# Designing a helical minibinder for Mycoplasma pneumoniae thioredoxin

How can a binder cover a patch of leucine, alanine and aromatic side chains while accommodating the lysines and acidic residues around it? That is the problem posed by this largely helical site on thioredoxin from Mycoplasma pneumoniae. All structures and verdicts on binding here come from computation, not from experiment.

Target sequence: MVTEIKSLKQLGELFASNNKVIIDFWAEWCGPCKITGPEFAKAASEVSTVAFAKVNVDEQTDIAAAYKITSLPTIVLFEKGQEKHRAIGFMPKAKIVQLVSQ

Starting binder sequence: QNFLYYYKQKLIQLVSLLKYIIDKIRKAGDKETADELEKILKENPSVSALAEVIEKIFKLVDKNPKYSKKLKRQARKALDTFKIFLEKNQ

The binder initially meets the target with its third and fourth helices and the loop that follows. Helix 3 lies against target Ser7, Leu8, Lys9, Thr61, Asp62 and Ala65. Helix 4 shares part of that surface and extends to target Phe15, Ala66 and Tyr67, while the loop reaches target Ala16, Lys80 and Gln82. Each step makes substitutions in the parent, the best binder so far, and is judged against it.

1. What does serine in place of Asp80 do? It is predicted to diminish binding, so the parent stays. Asp80, on helix 4, only grazes target Lys68, yet the serine variant cannot be placed reliably on the target. So faint a contact does not explain the loss.

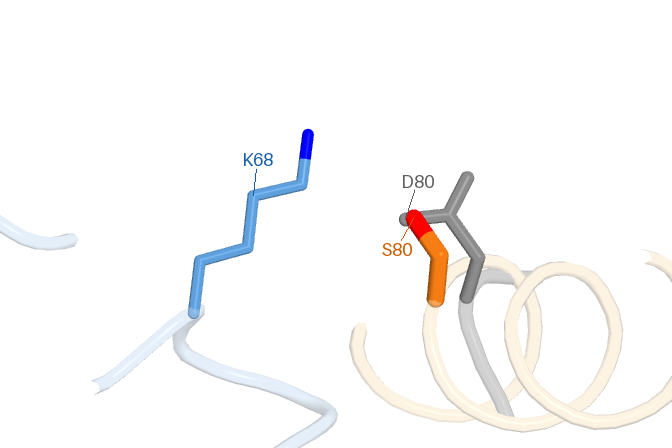
Serine in place of Asp80 near target Lys68, with the old side chain gray, the new one orange and the target blue. Here and below, any dashes link polar atoms that lie close in one sampled model; the text follows the consensus of the predictions, so the two can differ.

2. How does the binder fare with tyrosine in place of Ala51, phenylalanine in place of Asp80 and aspartate in place of Glu87? It scores far below the parent and is dropped. No dependable arrangement of the complex emerges. Ala51 on helix 3 sits against target Leu8 and Lys9, where a tyrosine ring may not fit, but the three effects cannot be separated.

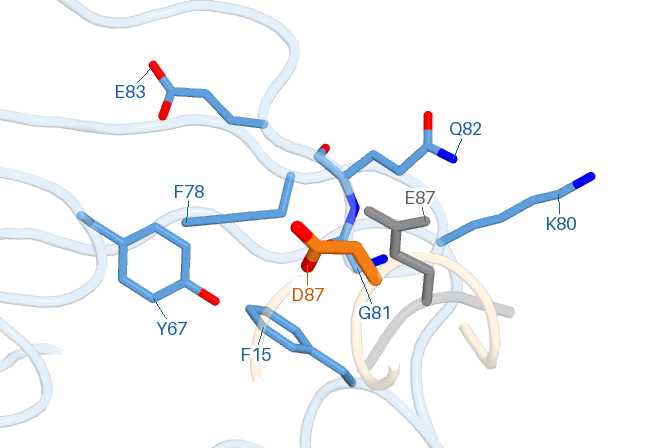
Aspartate in place of Glu87, overlaid on the parent's pose near target Lys80, Gly81 and Gln82.

3. What follows from glutamine in place of Glu87? It is predicted to boost binding and is kept. Both side chains rest against target Gln82 from the binder's final loop. Glutamine has much the same reach without the negative charge, which suggests that a neutral amide suits this edge of the site better.

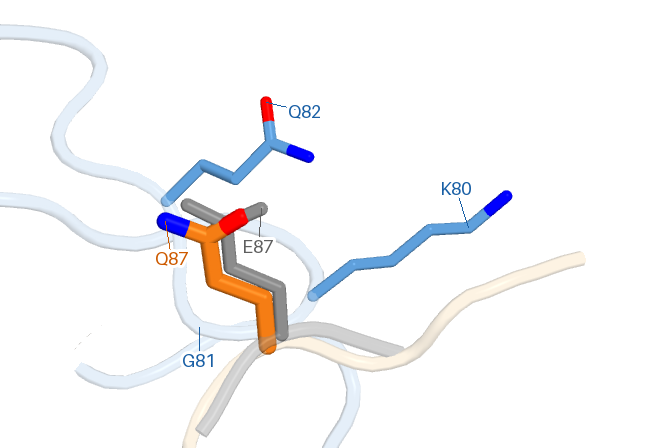
Glutamine in place of Glu87, beside target Lys80, Gly81 and Gln82.

4. What happens with glutamate in place of Leu79? The variant is predicted to bind far worse, and leucine stays. Leu79 on helix 4 nestles against target Asp62, Ala65 and Ala66, whereas the glutamate variant has no clear position on the target. A carboxylate here would probably lose water against the alanines while being repelled by the aspartate.

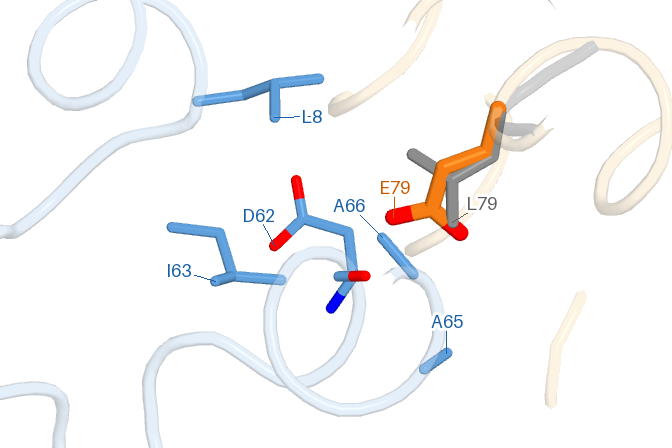
Glutamate in place of Leu79, overlaid on the parent's pose near target Asp62, Ala65 and Ala66.

5. Does arginine in place of Lys77 matter? It scores about level with the parent and is not adopted. Neither side chain at this helix 4 position keeps a lasting contact with the target, and the positive charge is conserved.

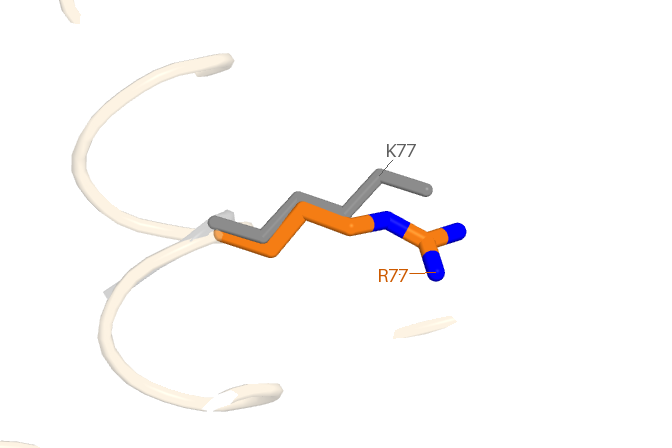
Arginine in place of Lys77, with no target residue close enough to draw.

6. What comes of serine in place of Ala78, alanine in place of Lys83 and glutamate in place of Lys88? Together they are predicted to be very harmful, and none is kept. In the parent, Lys83 hydrogen-bonds to the backbone of target Ala66 and leans on target Tyr67. Binder Lys88 hydrogen-bonds to target Asn19 and to the target backbone at Ala16 and Lys80, while binder Ala78 has no steady partner. The variant's placement is uncertain. Losing the lysine side chains is a plausible cause, though neither is tested alone.

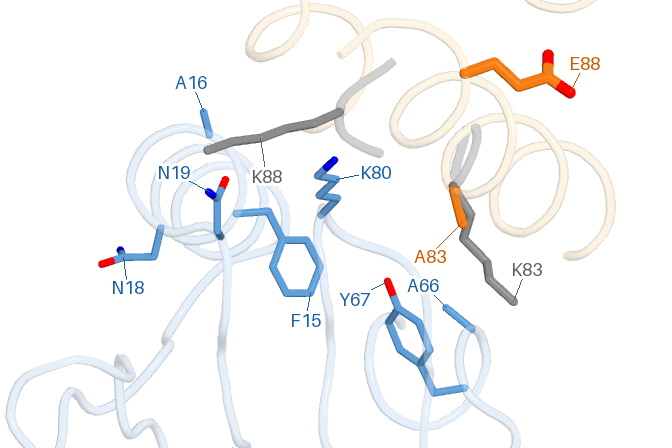
Glutamate in place of Lys88 and alanine in place of Lys83, overlaid on the parent's pose near target Ala16, Asn19, Ala66 and Tyr67.

7. How does asparagine in place of Asp80 compare? It is predicted to be harmless but no improvement, so aspartate remains. A glancing contact with target Ala66 disappears. Since neutral asparagine is tolerated, lost charge alone is unlikely to explain the serine result in step 1.

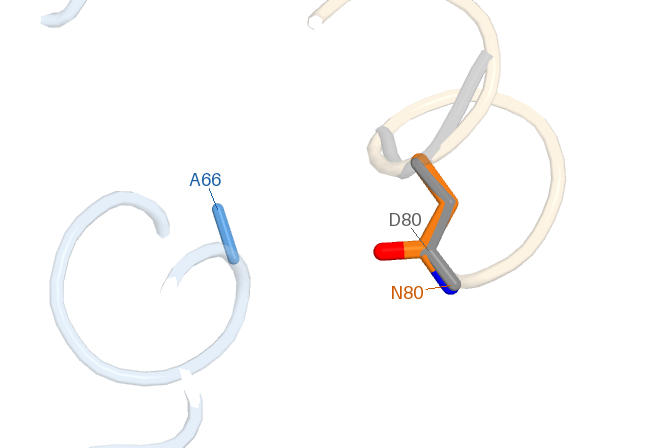
Asparagine in place of Asp80, near target Ala66.

8. What does histidine in place of Arg76 do? It comes out ahead in the prediction and joins the parent. Either residue on helix 4 merely brushes target Ala65, but binder Asp80, a turn away, now forms a salt bridge with target Lys68. Removing the arginine's charge may free that aspartate to pair across the interface.

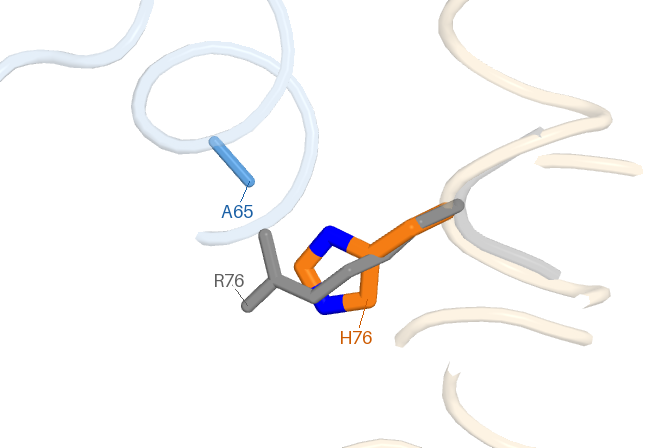
Histidine in place of Arg76, near target Ala65.

9. What is the effect of tryptophan in place of Ser48? It is predicted to diminish binding sharply and is discarded. Serine on helix 3 touches target Lys9; tryptophan keeps that contact and adds target Gly12. The contacts do not explain the drop, although a bulky ring may be awkward to seat so near the target helix.

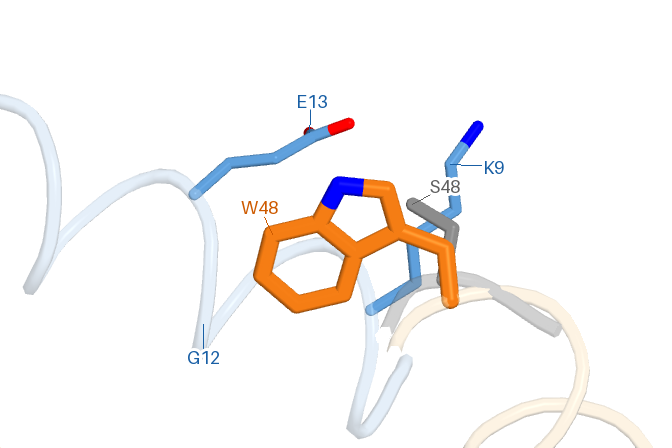
Tryptophan in place of Ser48, beside target Lys9, Gly12 and Glu13.

10. Does glutamate in place of Gln13 matter? The prediction is essentially unchanged, and the parent stands. This helix 1 position has no regular contact with the target in either form. A hydrogen bond from binder Lys88 to target Asn19 reappears elsewhere, without evident benefit.

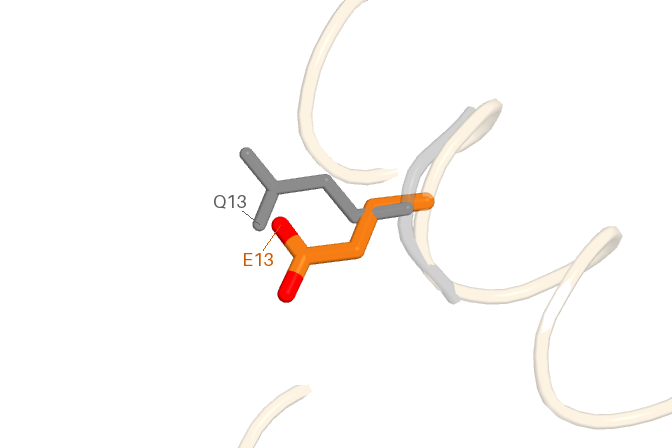
Glutamate in place of Gln13, with no target residue within drawing range.

11. What happens with lysine in place of Phe3? It is predicted to be harmless, with no gain, and is not carried forward from this step. Exchanging an aromatic ring for a charged chain is chemically drastic, but neither holds a contact with the target from this part of helix 1.

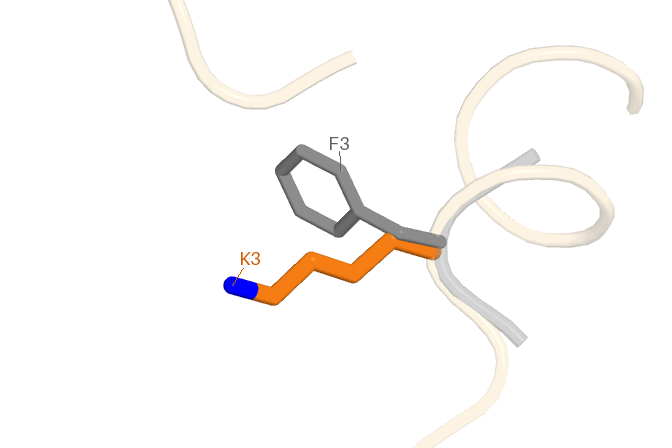
Lysine in place of Phe3, with no target residue near enough to show.

12. How does the binder fare with arginine in place of Leu79, phenylalanine in place of Leu86 and glutamate in place of Gln87? It comes out far behind in the prediction, and all three are dropped. No trustworthy model of the complex results. The set puts charge against target Ala65 and Ala66, enlarges the residue facing target Phe15 and undoes step 3. Any of these could contribute.

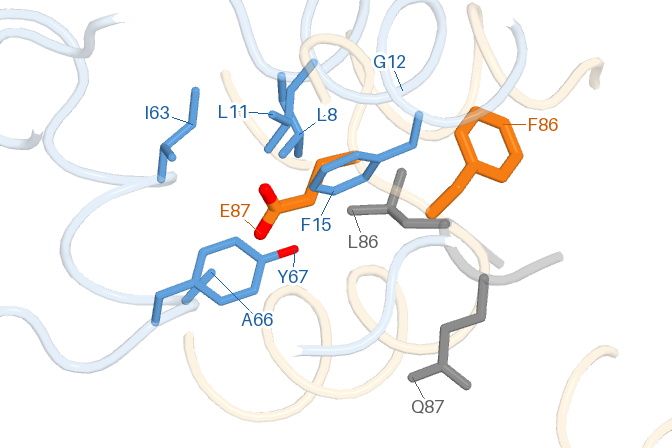
Phenylalanine in place of Leu86 and glutamate in place of Gln87, overlaid on the parent's pose near target Leu11, Phe15 and Tyr67.

13. What follows from aspartate in place of Phe58? The variant is predicted to bind far worse and is set aside. The ring on helix 3 covers target Thr61, Asp62 and Ala65, and with aspartate the binder finds no convincing placement. The likely cost is twofold: a broad packing surface goes, and a negative charge arrives beside target Asp62.

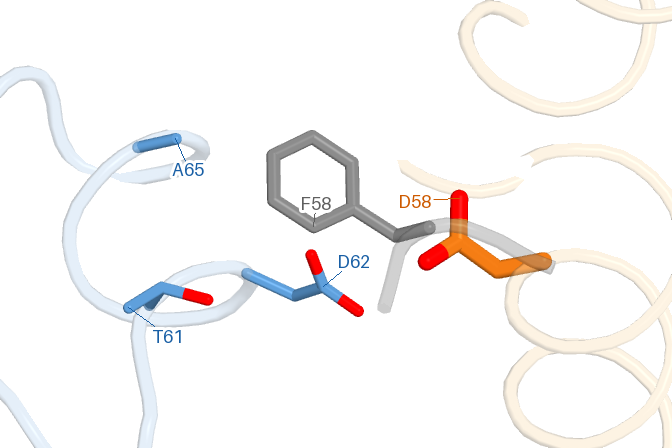
Aspartate in place of Phe58, with target Thr61, Asp62 and Ala65.

14. How does tryptophan in place of Lys59 compare? It scores far below the parent, so lysine stays. From helix 3, Lys59 donates a hydrogen bond to the backbone of target Glu59, whereas tryptophan makes no lasting contact. Binder Leu79 also trades target Ala65 for target Leu8, suggesting that the disturbance spreads beyond the lost bond.

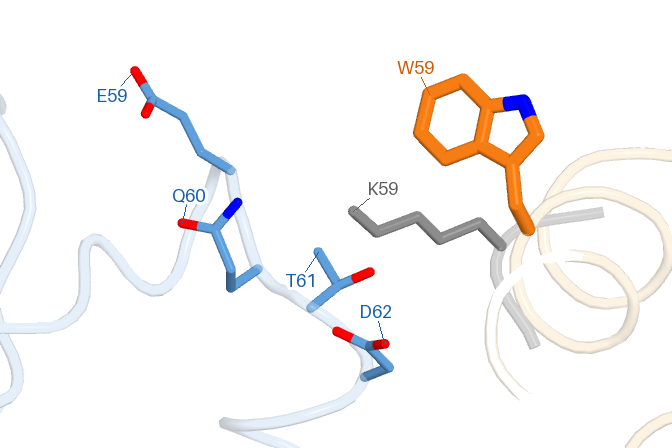
Tryptophan in place of Lys59, near target Glu59, Gln60, Thr61 and Asp62.

15. What comes of lysine in place of Phe3, serine in place of Asn44 and tyrosine in place of Phe58? The combination is predicted to bind better, and all three enter the parent. Binder position 3 and loop position 44 have no steady target partners. Tyr58 preserves the ring's contacts with target Thr61, Asp62 and Ala65, and binder Glu55 gains packing against target Leu8. Location makes tyrosine the likeliest contributor, but this step does not isolate it.

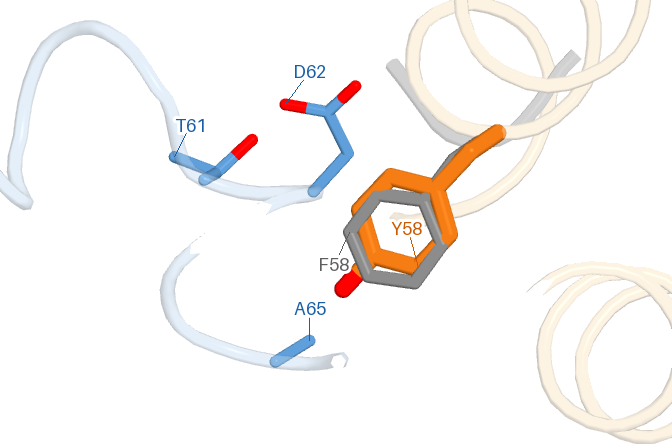
Tyrosine in place of Phe58, with target Thr61, Asp62 and Ala65.

16. What does serine in place of Ala51 do? It is predicted to be very harmful and is rejected. Serine still touches target Leu8 and Lys9, and binder Gln87 gains target Gly81. However, binder Glu55 loses its packing with target Leu8 and Asp62, and binder Leu79 leaves target Ala65. A hydroxyl in this close, largely nonpolar spot may unsettle the fit of both helices.

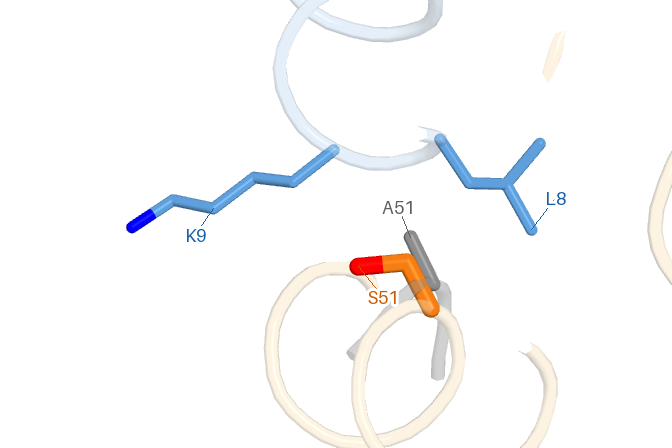
Serine in place of Ala51, beside target Leu8 and Lys9.

17. What is the effect of phenylalanine in place of Leu79? It comes out far behind in the prediction, so leucine is retained. The ring keeps target Asp62 and Ala66 and reaches target Leu8, but gives up target Ala65. Binder Tyr58 meanwhile loses target Thr61 and Ala65. Read with step 4, this suggests that the position needs leucine's size and shape as well as its nonpolar character.

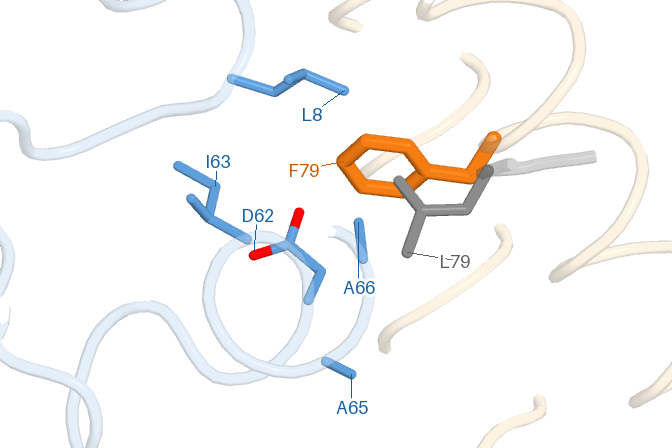
Phenylalanine in place of Leu79, among target Leu8, Asp62, Ala65 and Ala66.

18. What happens with valine in place of Ser48, tryptophan in place of Ala51 and aspartate in place of Glu55? The trio is predicted to diminish binding greatly and is discarded. The variant cannot be positioned with confidence. Added bulk may crowd target Leu8 and Lys9, and the shorter aspartate may miss the hydrogen bond that Glu55 makes to the backbone of target Leu8. The share of each is unknown.

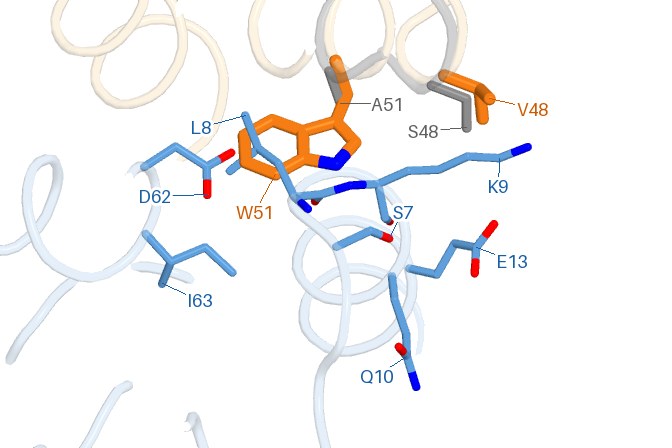
Valine in place of Ser48 and tryptophan in place of Ala51, overlaid on the parent's pose near target Ser7, Leu8 and Lys9.

19. How does phenylalanine in place of Tyr58 compare? It scores below the parent, and tyrosine stays. Both rings cover target Thr61, Asp62 and Ala65, but binder Glu55 loses the packing against target Leu8 that it gained in step 15. This reversal isolates the hydroxyl as helpful in the prediction, perhaps through a small adjustment in how helix 3 sits, since no hydrogen bond from it to the target is seen.

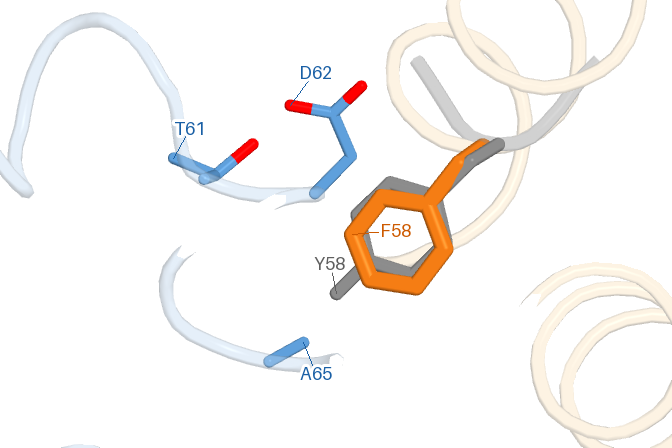
Phenylalanine in place of Tyr58, with target Thr61, Asp62 and Ala65.

The best design overall comes from step 15: QNKLYYYKQKLIQLVSLLKYIIDKIRKAGDKETADELEKILKESPSVSALAEVIEKIYKLVDKNPKYSKKLKRQAHKALDTFKIFLQKNQ

It carries lysine in place of Phe3, serine in place of Asn44, tyrosine in place of Phe58, histidine in place of Arg76 and glutamine in place of Glu87. It is predicted to bind far better than the starting binder, and its interface is modelled with confidence.

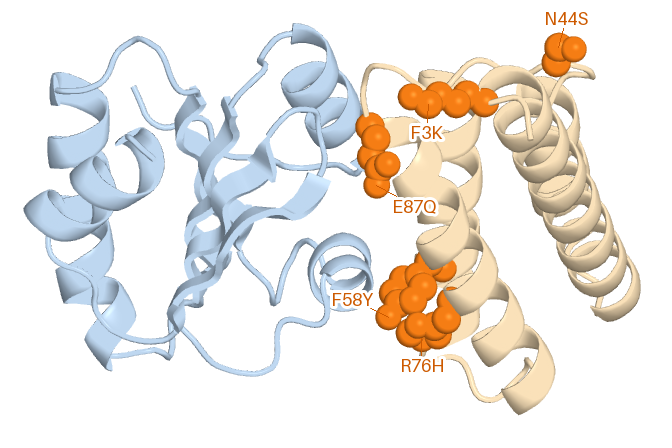
The whole final complex, with the target pale blue, the binder pale orange and the side chains that differ from the start as orange spheres.

What, then, does this target want from a binder? The predictions favor a closely fitted core: Ala51 against target Leu8 and Lys9, Leu79 against target Asp62, Ala65 and Ala66, and an aromatic ring, preferably tyrosine, at binder position 58. Binder Ile54 and Phe82 also cover target Leu8, and binder Leu86 meets target Phe15, though none of these is tested alone.

Around that core, the favored models use the long polar side chains of binder Glu55, Lys83 and Lys88 to hydrogen-bond to the target backbone, although their individual worth is not established. The predictions also prefer histidine to arginine at binder position 76, glutamine to glutamate at 87, and aspartate or asparagine to serine at 80. The substitutions tried singly at binder positions 3, 13 and 77 make little difference.

The predictions argue against an acid at binder position 58 or 79, next to target Asp62, and against serine at 51, phenylalanine at 79 and tryptophan at 48 or 59. On this surface they favor preserving the fit of the two helices over adding bulk.